Client: Which surface of my target does this minibinder cover? The target is an HPF/RaiA family ribosome-associated protein from Myxococcia.

Target sequence: MMMPVQMTFRHVPLKDETFTLIQDLSGQLGRTWRDITRCHVVVDREQRRRRRRGRYRVRVLMSVPGRRLVADRERDHVGGEEALRATVLDAFDAAARLLADDHDRRIAARGAGRRRQDEASPVRAVPIIPEQAPCAWP

Starting binder: MEEDSDVSFLIEQVGDFTIITGTLSVQRPGGILSRDFKLIAKSSENNPEDVLKRVNEAQEELEKEQ

Predicted complex (target, then binder):
Amino acid sequence: MMMPVQMTFRHVPLKDETFTLIQDLSGQLGRTWRDITRCHVVVDREQRRRRRRGRYRVRVLMSVPGRRLVADRERDHVGGEEALRATVLDAFDAAARLLADDHDRRIAARGAGRRRQDEASPVRAVPIIPEQAPCAWP
Amino acid sequence: MEEDSDVSFLIEQVGDFTIITGTLSVQRPGGILSRDFKLIAKSSENNPEDVLKRVNEAQEELEKEQ
């Protein structure tokens, strides 16, 4: 089953090379990280400075159970399609690192205390290494 | 040229079919025109070019409208 992929192009023409690149990279993410339920890639050409040309910005938003991860990269659009391609690659590389870091945190949390306080009874002692970052979640 | 238009779409697979649903928007002097679209194709057909062609055609038609 293929992970659903949403693509948004703002002020950037939809071109075959860009579409294919994003489809390939999102497919690779979904094959590697099977718990991603949806991937949304936003490609934008923004004008951040008054007189300067805009920048390409690519955001990769990944929905995983109970949380959302976002990778966000930009480059000056000098060089046109090469700059856009590089920005897409940058964003997906950052996305992969975020997913790997998130996976490692989940592995550590499971080892420290698999049964969470969400369960009805405190049959076991609290985890030796508790999750203390309360506002880091949603 | 097409830099004044936005497109957003979702690609998903349902059974043997790929379904693409989305919205096209074009900025005009009188405001923004938007149109929803839906494309359905067999997943066994290797058609990224057909998807792009259909989206680009819809975009061009929208840009020509008043």

Consultant: It covers a strand near the target's N-terminus, the following loop and the start of a helix. The binder's first strand pairs with that strand, and its first helix lies against the loop and helix. These structures and all effects on binding are computed, so however reasonable they look, none is a measurement. Each design is compared with the template, meaning the best binder so far.

Client: What does Leu52→Ser/Val55→Tyr do in the binder's helix?

Consultant: Predicted affinity falls sharply. Leu52 rests against target Leu14, Lys15, Asp16 and Phe19, whereas serine offers only a hydrogen bond to Asp16. Tyr55 reaches target Leu14, but the binder's strand loses contacts with target His11 and Arg38. Lost nonpolar packing is a likely cause, though the swaps cannot be separated.

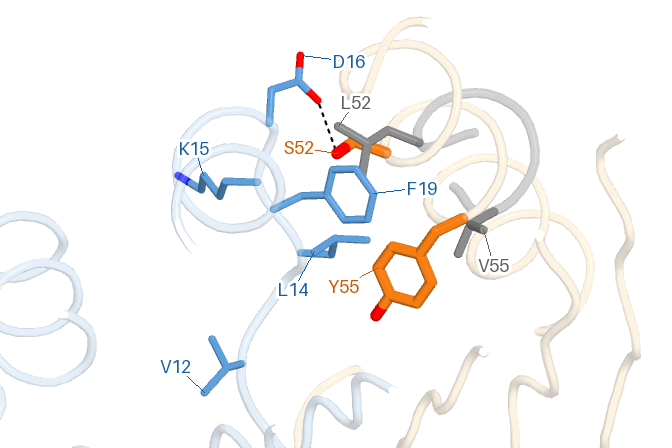
Leu52→Ser/Val55→Tyr, with old side chains gray, new ones orange, and target Val12, Leu14, Lys15, Asp16 and Phe19 blue. Here and below, any dashes link polar atoms that lie close in one sampled model; the text follows the consensus of the predictions, so the two can differ.

Client: And Val7→Phe, in the first strand?

Consultant: There is a large fall in predicted affinity. Val7 pairs its backbone with target Phe9 and packs against it. The variant has no reliable placement, so I can only infer that the ring is too bulky here.

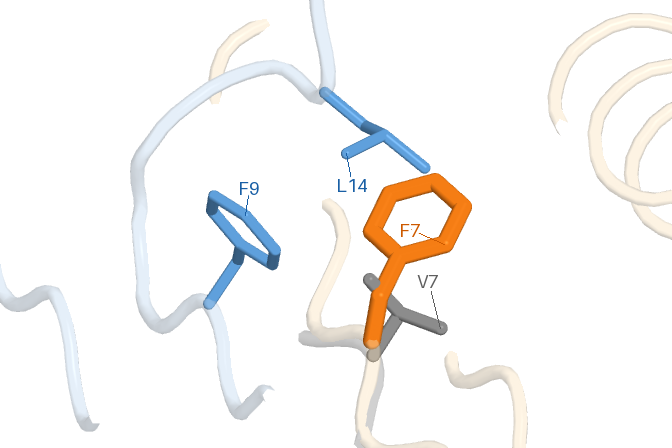
Val7→Phe beside target Phe9 and Leu14.

Client: What about Ile11→Ala, further along?

Consultant: Predicted affinity falls steeply. Ile11 makes a backbone hydrogen bond with target Val5 and leans on target Phe19. With alanine, the complex is uncertain. Alanine can form the same backbone bond, which suggests that the larger nonpolar side chain matters.

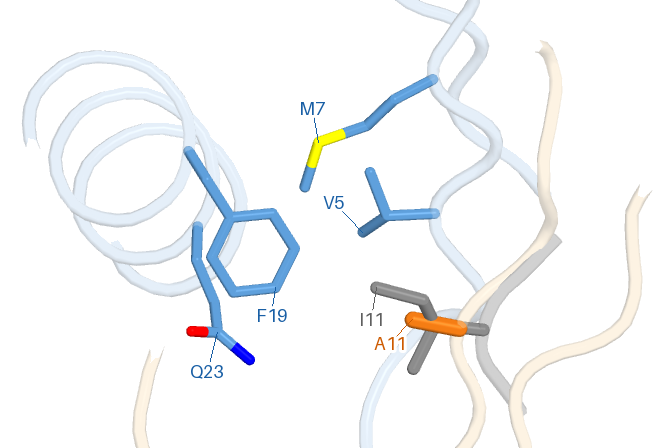
Ile11→Ala among target Val5, Met7, Phe19 and Gln23.

Client: How does Val55→Gly fare in the helix?

Consultant: Predicted affinity falls a long way, and no dependable complex emerges. Val55 only grazes target Leu14, so contacts explain little. Glycine may destabilize the helix or leave a hole in the binder's core.

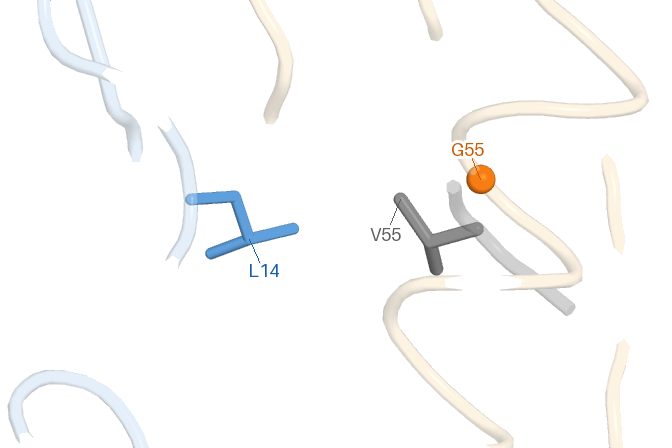
Val55→Gly near target Leu14.

Client: What happens with Glu3→Leu/Ser8→Asn, in the opening loop and first strand?

Consultant: Predicted affinity falls. Position 3 trades a salt bridge with target Arg45 for packing against target His11. Asn8 keeps serine's hydrogen bonds to target Gln6 and Thr8 but loses its close fit against Thr8, and binder Val7 stops packing against target Phe9. Either swap could be responsible.

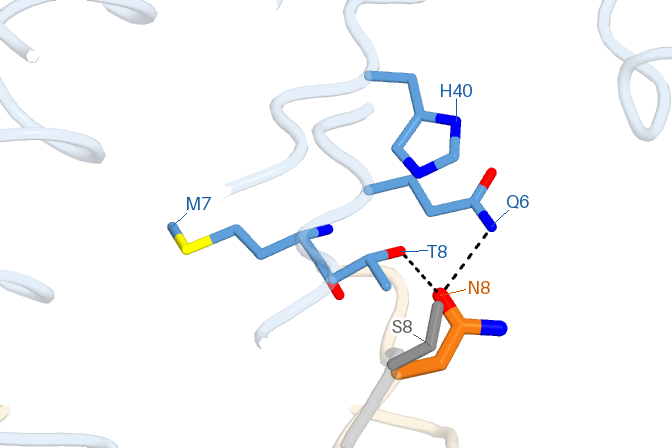
Ser8→Asn with target Gln6, Met7, Thr8 and His40.

Client: And Phe9→Ile/Asn56→Trp, in the strand and helix?

Consultant: Predicted affinity is about level, so the template stays. Binder Phe9 nestles among target Met7, Phe9, Leu14 and Phe19, while isoleucine keeps only the backbone bond to Met7. Position 56 has no lasting target contact either way, and binder Val7 and Leu10 also lose packing. The contacts do not explain why this is tolerated.

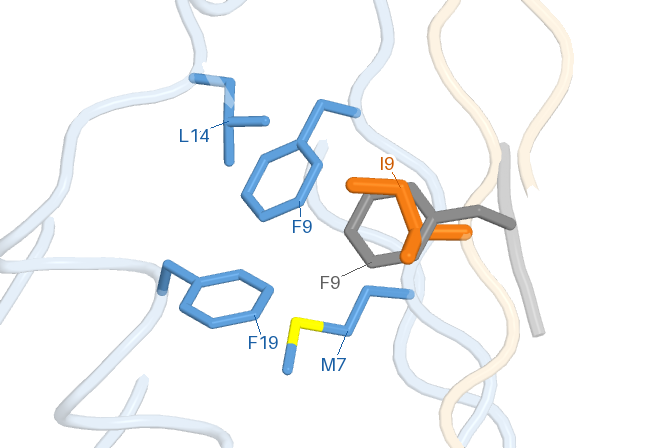
Phe9→Ile facing target Met7, Phe9, Leu14 and Phe19.

Client: What does Glu3→Gln do alone?

Consultant: It leaves predicted affinity essentially unchanged. The neutral amide gives up the salt bridge to target Arg45 and finds no steady replacement, so that charge pair probably contributes little.

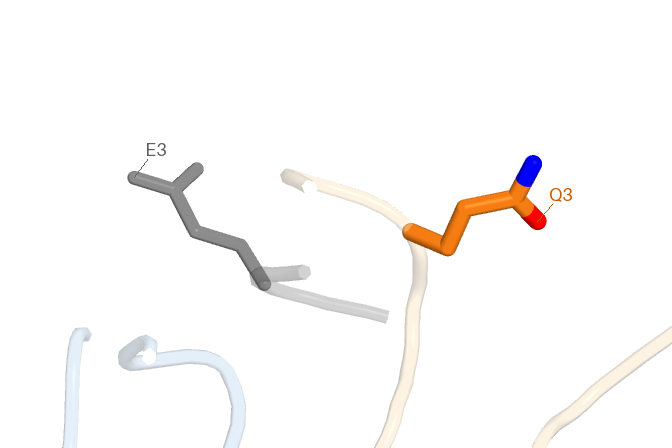
Glu3→Gln, with the old binder laid onto the new pose and no target residue near enough to draw.

Client: How about Asn47→Ile, early in the helix?

Consultant: Predicted affinity rises, and this design becomes the template. Asparagine has no stable target contact, but isoleucine meets target Phe19, plausibly burying more of its ring. Binder Ser5 also gains a backbone bond with target His11, although binder Leu10 leaves target Pro4 and Arg38.

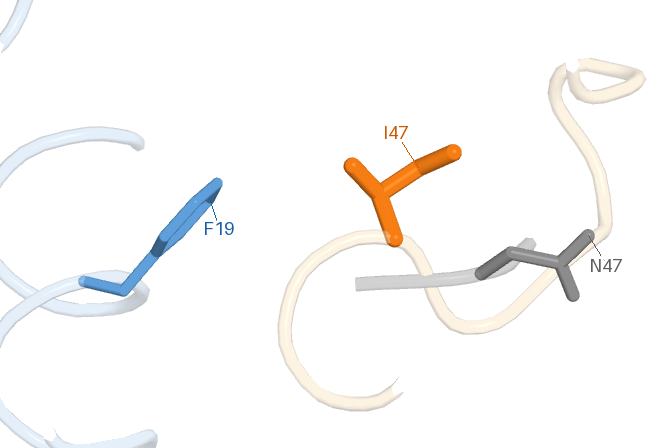
Asn47→Ile next to target Phe19.

Client: With Ile47 carried forward, what does Phe9→Leu do?

Consultant: Here predicted affinity falls. Leucine retains the backbone bond to target Met7, but of the ring's nonpolar partners it reaches only Phe19. Binder Ser5 loses its backbone bond, and Val7 and Ser8 lose packing. New contacts, including a salt bridge from binder Asp6 to target Arg10, apparently fail to compensate. Since the Ile9 design holds level, losing the ring may not be the whole explanation.

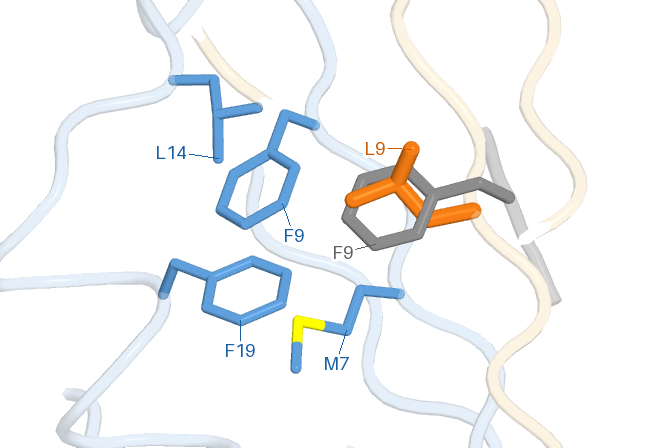
Phe9→Leu among target Met7, Phe9, Leu14 and Phe19.

Client: And Ser5→Asp/Asp36→Ser, in the first and third strands?

Consultant: That pair brings a fall in predicted affinity. Ser5's backbone bond to target His11 gives way to Asp5 merely brushing target Phe9, Arg10 and His11, and binder Ile47 slips off target Phe19. Aspartate's poor fit in strands may matter, but position 36, despite having no steady target contact, could affect the fold.

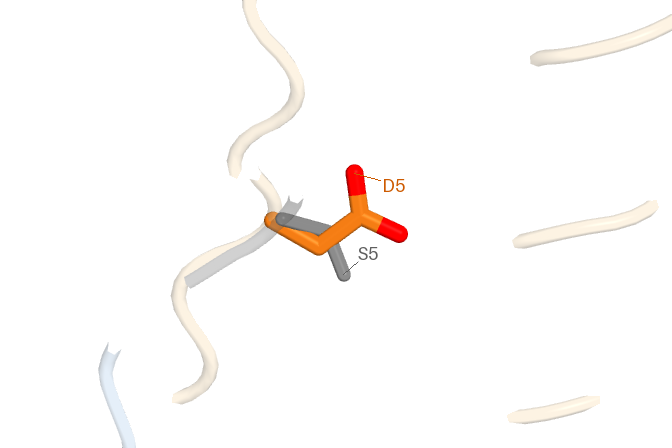
Ser5→Asp, with no target residue close enough to show.

Client: What about Phe9→Leu/Pro48→Lys, combining strand and helix swaps?

Consultant: Predicted affinity falls with this combination. Pro48 touches target Phe19; lysine keeps that contact and adds a salt bridge to target Asp16 and a hydrogen bond to target Thr20. However, Leu9 again loses most of the ring's packing, and binder Ile47 and Val51 leave Phe19. Those losses seem to outweigh the polar gains.

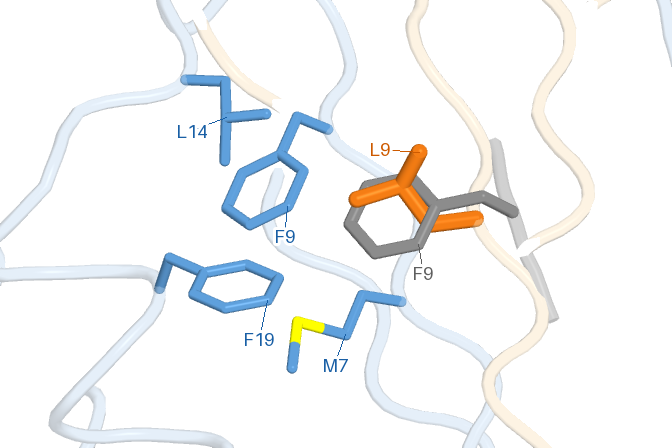
Phe9→Leu in the paired design, with target Met7, Phe9, Leu14 and Phe19.

Client: How does Leu10→Ala do in the first strand?

Consultant: Its predicted affinity falls. Leucine lies against target Gln6, whereas alanine scarcely reaches target Val5 and Gln6. Binder Ser5 also loses its backbone bond, so the longer side chain may help seat the strand.

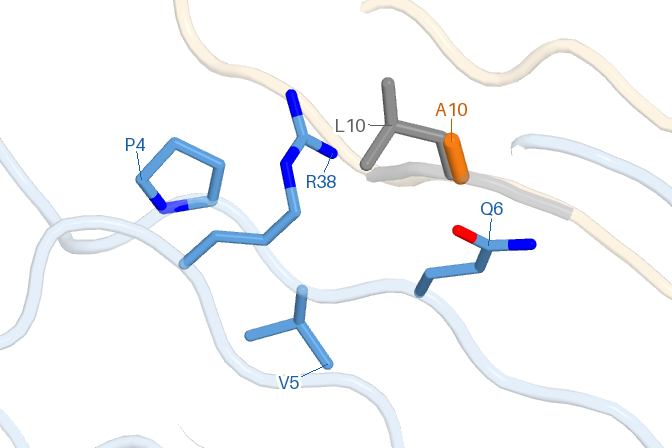
Leu10→Ala near target Pro4, Val5, Gln6 and Arg38.

Client: And Asp6→Thr/Gln13→Pro, toward opposite ends of that strand?

Consultant: Predicted affinity rises, and both swaps join the template. Thr6 still rests on target Arg10 but lacks aspartate's hydrogen bond to the target His11 backbone. Gln13 contacts target Met1, while proline covers target Met2, Met3 and Pro4. Threonine's preference for strands and proline's nonpolar contact could each help.

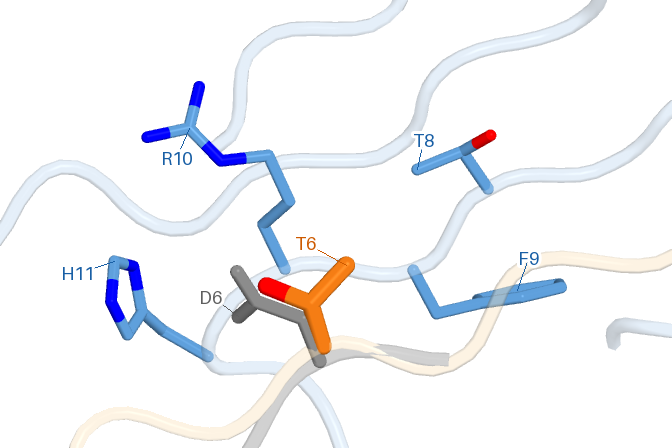
Asp6→Thr alongside target Thr8, Phe9, Arg10 and His11.

Client: What comes of Asp4→Glu/Val51→Ala, in the loop and helix?

Consultant: A fall in predicted affinity. Either acid at position 4 just skims target His11, and Ala51 still touches target Phe19 as valine does. Yet binder Val7 loses packing with target Phe9, and binder Phe9 with target Met7. The smaller alanine may loosen this cluster, though its effect is not isolated.

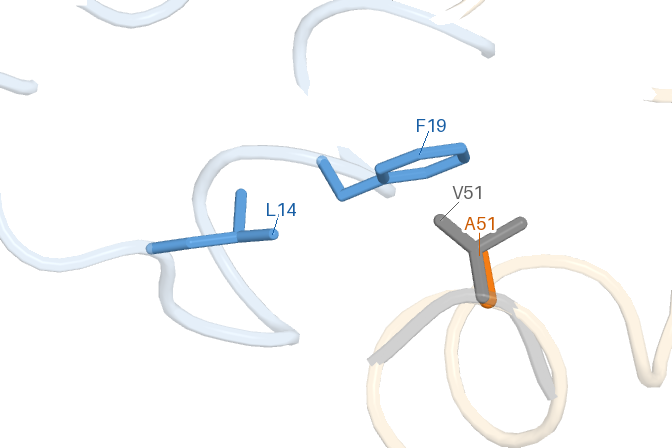
Val51→Ala beside target Leu14 and Phe19.

Client: What about Met1→Gln/Pro48→Lys, at the binder's N-terminus and in its helix?

Consultant: Predicted affinity rises, making this the template. Where proline meets only target Phe19, Lys48 also forms the salt bridge with target Asp16 and the hydrogen bond with target Thr20, now with binder Phe9 intact. Binder Pro13 loses target Met3. Position 1 has no steady target contact before or after, so lysine is the likelier contributor, but that remains an inference.

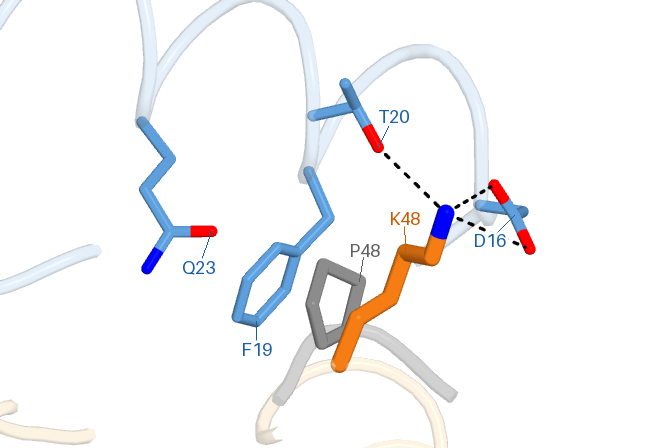
Pro48→Lys with target Asp16, Phe19, Thr20 and Gln23.

Client: And Arg35→Lys, in the third strand?

Consultant: Predicted affinity hardly moves, and the template keeps arginine. Both side chains are positive, and neither holds a contact with the target.

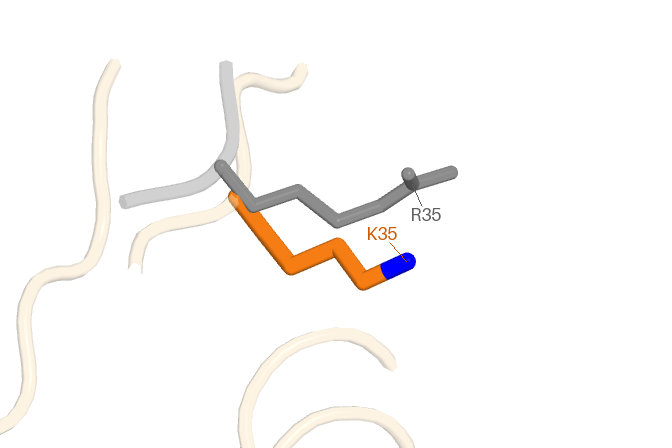
Arg35→Lys, with no target residue within drawing range.

Client: Which design comes out best overall?

Consultant: The one carrying Met1→Gln/Asp6→Thr/Gln13→Pro/Asn47→Ile/Pro48→Lys. Its predicted affinity is far above the starting binder's, and its interface is modelled with confidence.

Final sequence: QEEDSTVSFLIEPVGDFTIITGTLSVQRPGGILSRDFKLIAKSSENIKEDVLKRVNEAQEELEKEQ

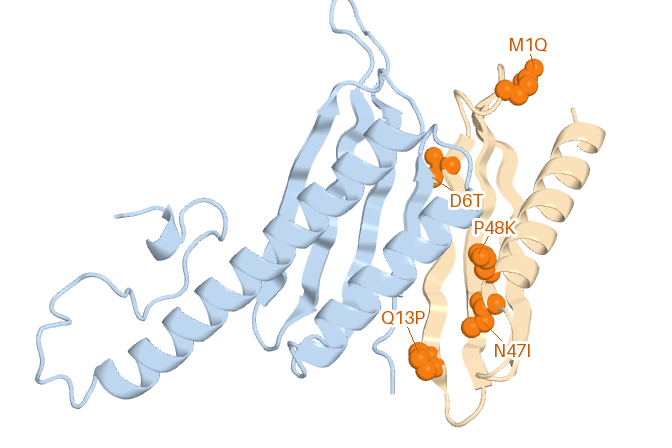
The whole final complex, with the target pale blue, the binder pale orange and side chains that differ from the start as orange spheres.

Client: So what does this target want from a binder?

Consultant: The predictions favor a paired strand, with binder positions 5, 7, 9 and 11 bonding through their backbones to target His11, Phe9, Met7 and Val5. Along it they favor compact Val7, small polar Ser8, and substantial nonpolar side chains at 10 and 11. Phenylalanine at 9 gives the broadest packing of the residues tried, and Thr6 and Pro13 are favored as a pair.

On the binder's helix, they favor nonpolar Ile47, Val51 and Leu52 near target Leu14 and Phe19, although Ile47's direct contact does not persist in the final model. Positive Lys48, favored alongside Gln1, complements target Asp16 and Thr20.

They argue against a bulky ring at binder position 7, leucine at 9, alanine at 10 or 11, and glycine at 55. Asp5, Asn8, Ala51, Ser52 and Tyr55 are also suspect, though each appears only in a paired swap. Across these designs, new polar contacts do not appear to repay lost nonpolar packing.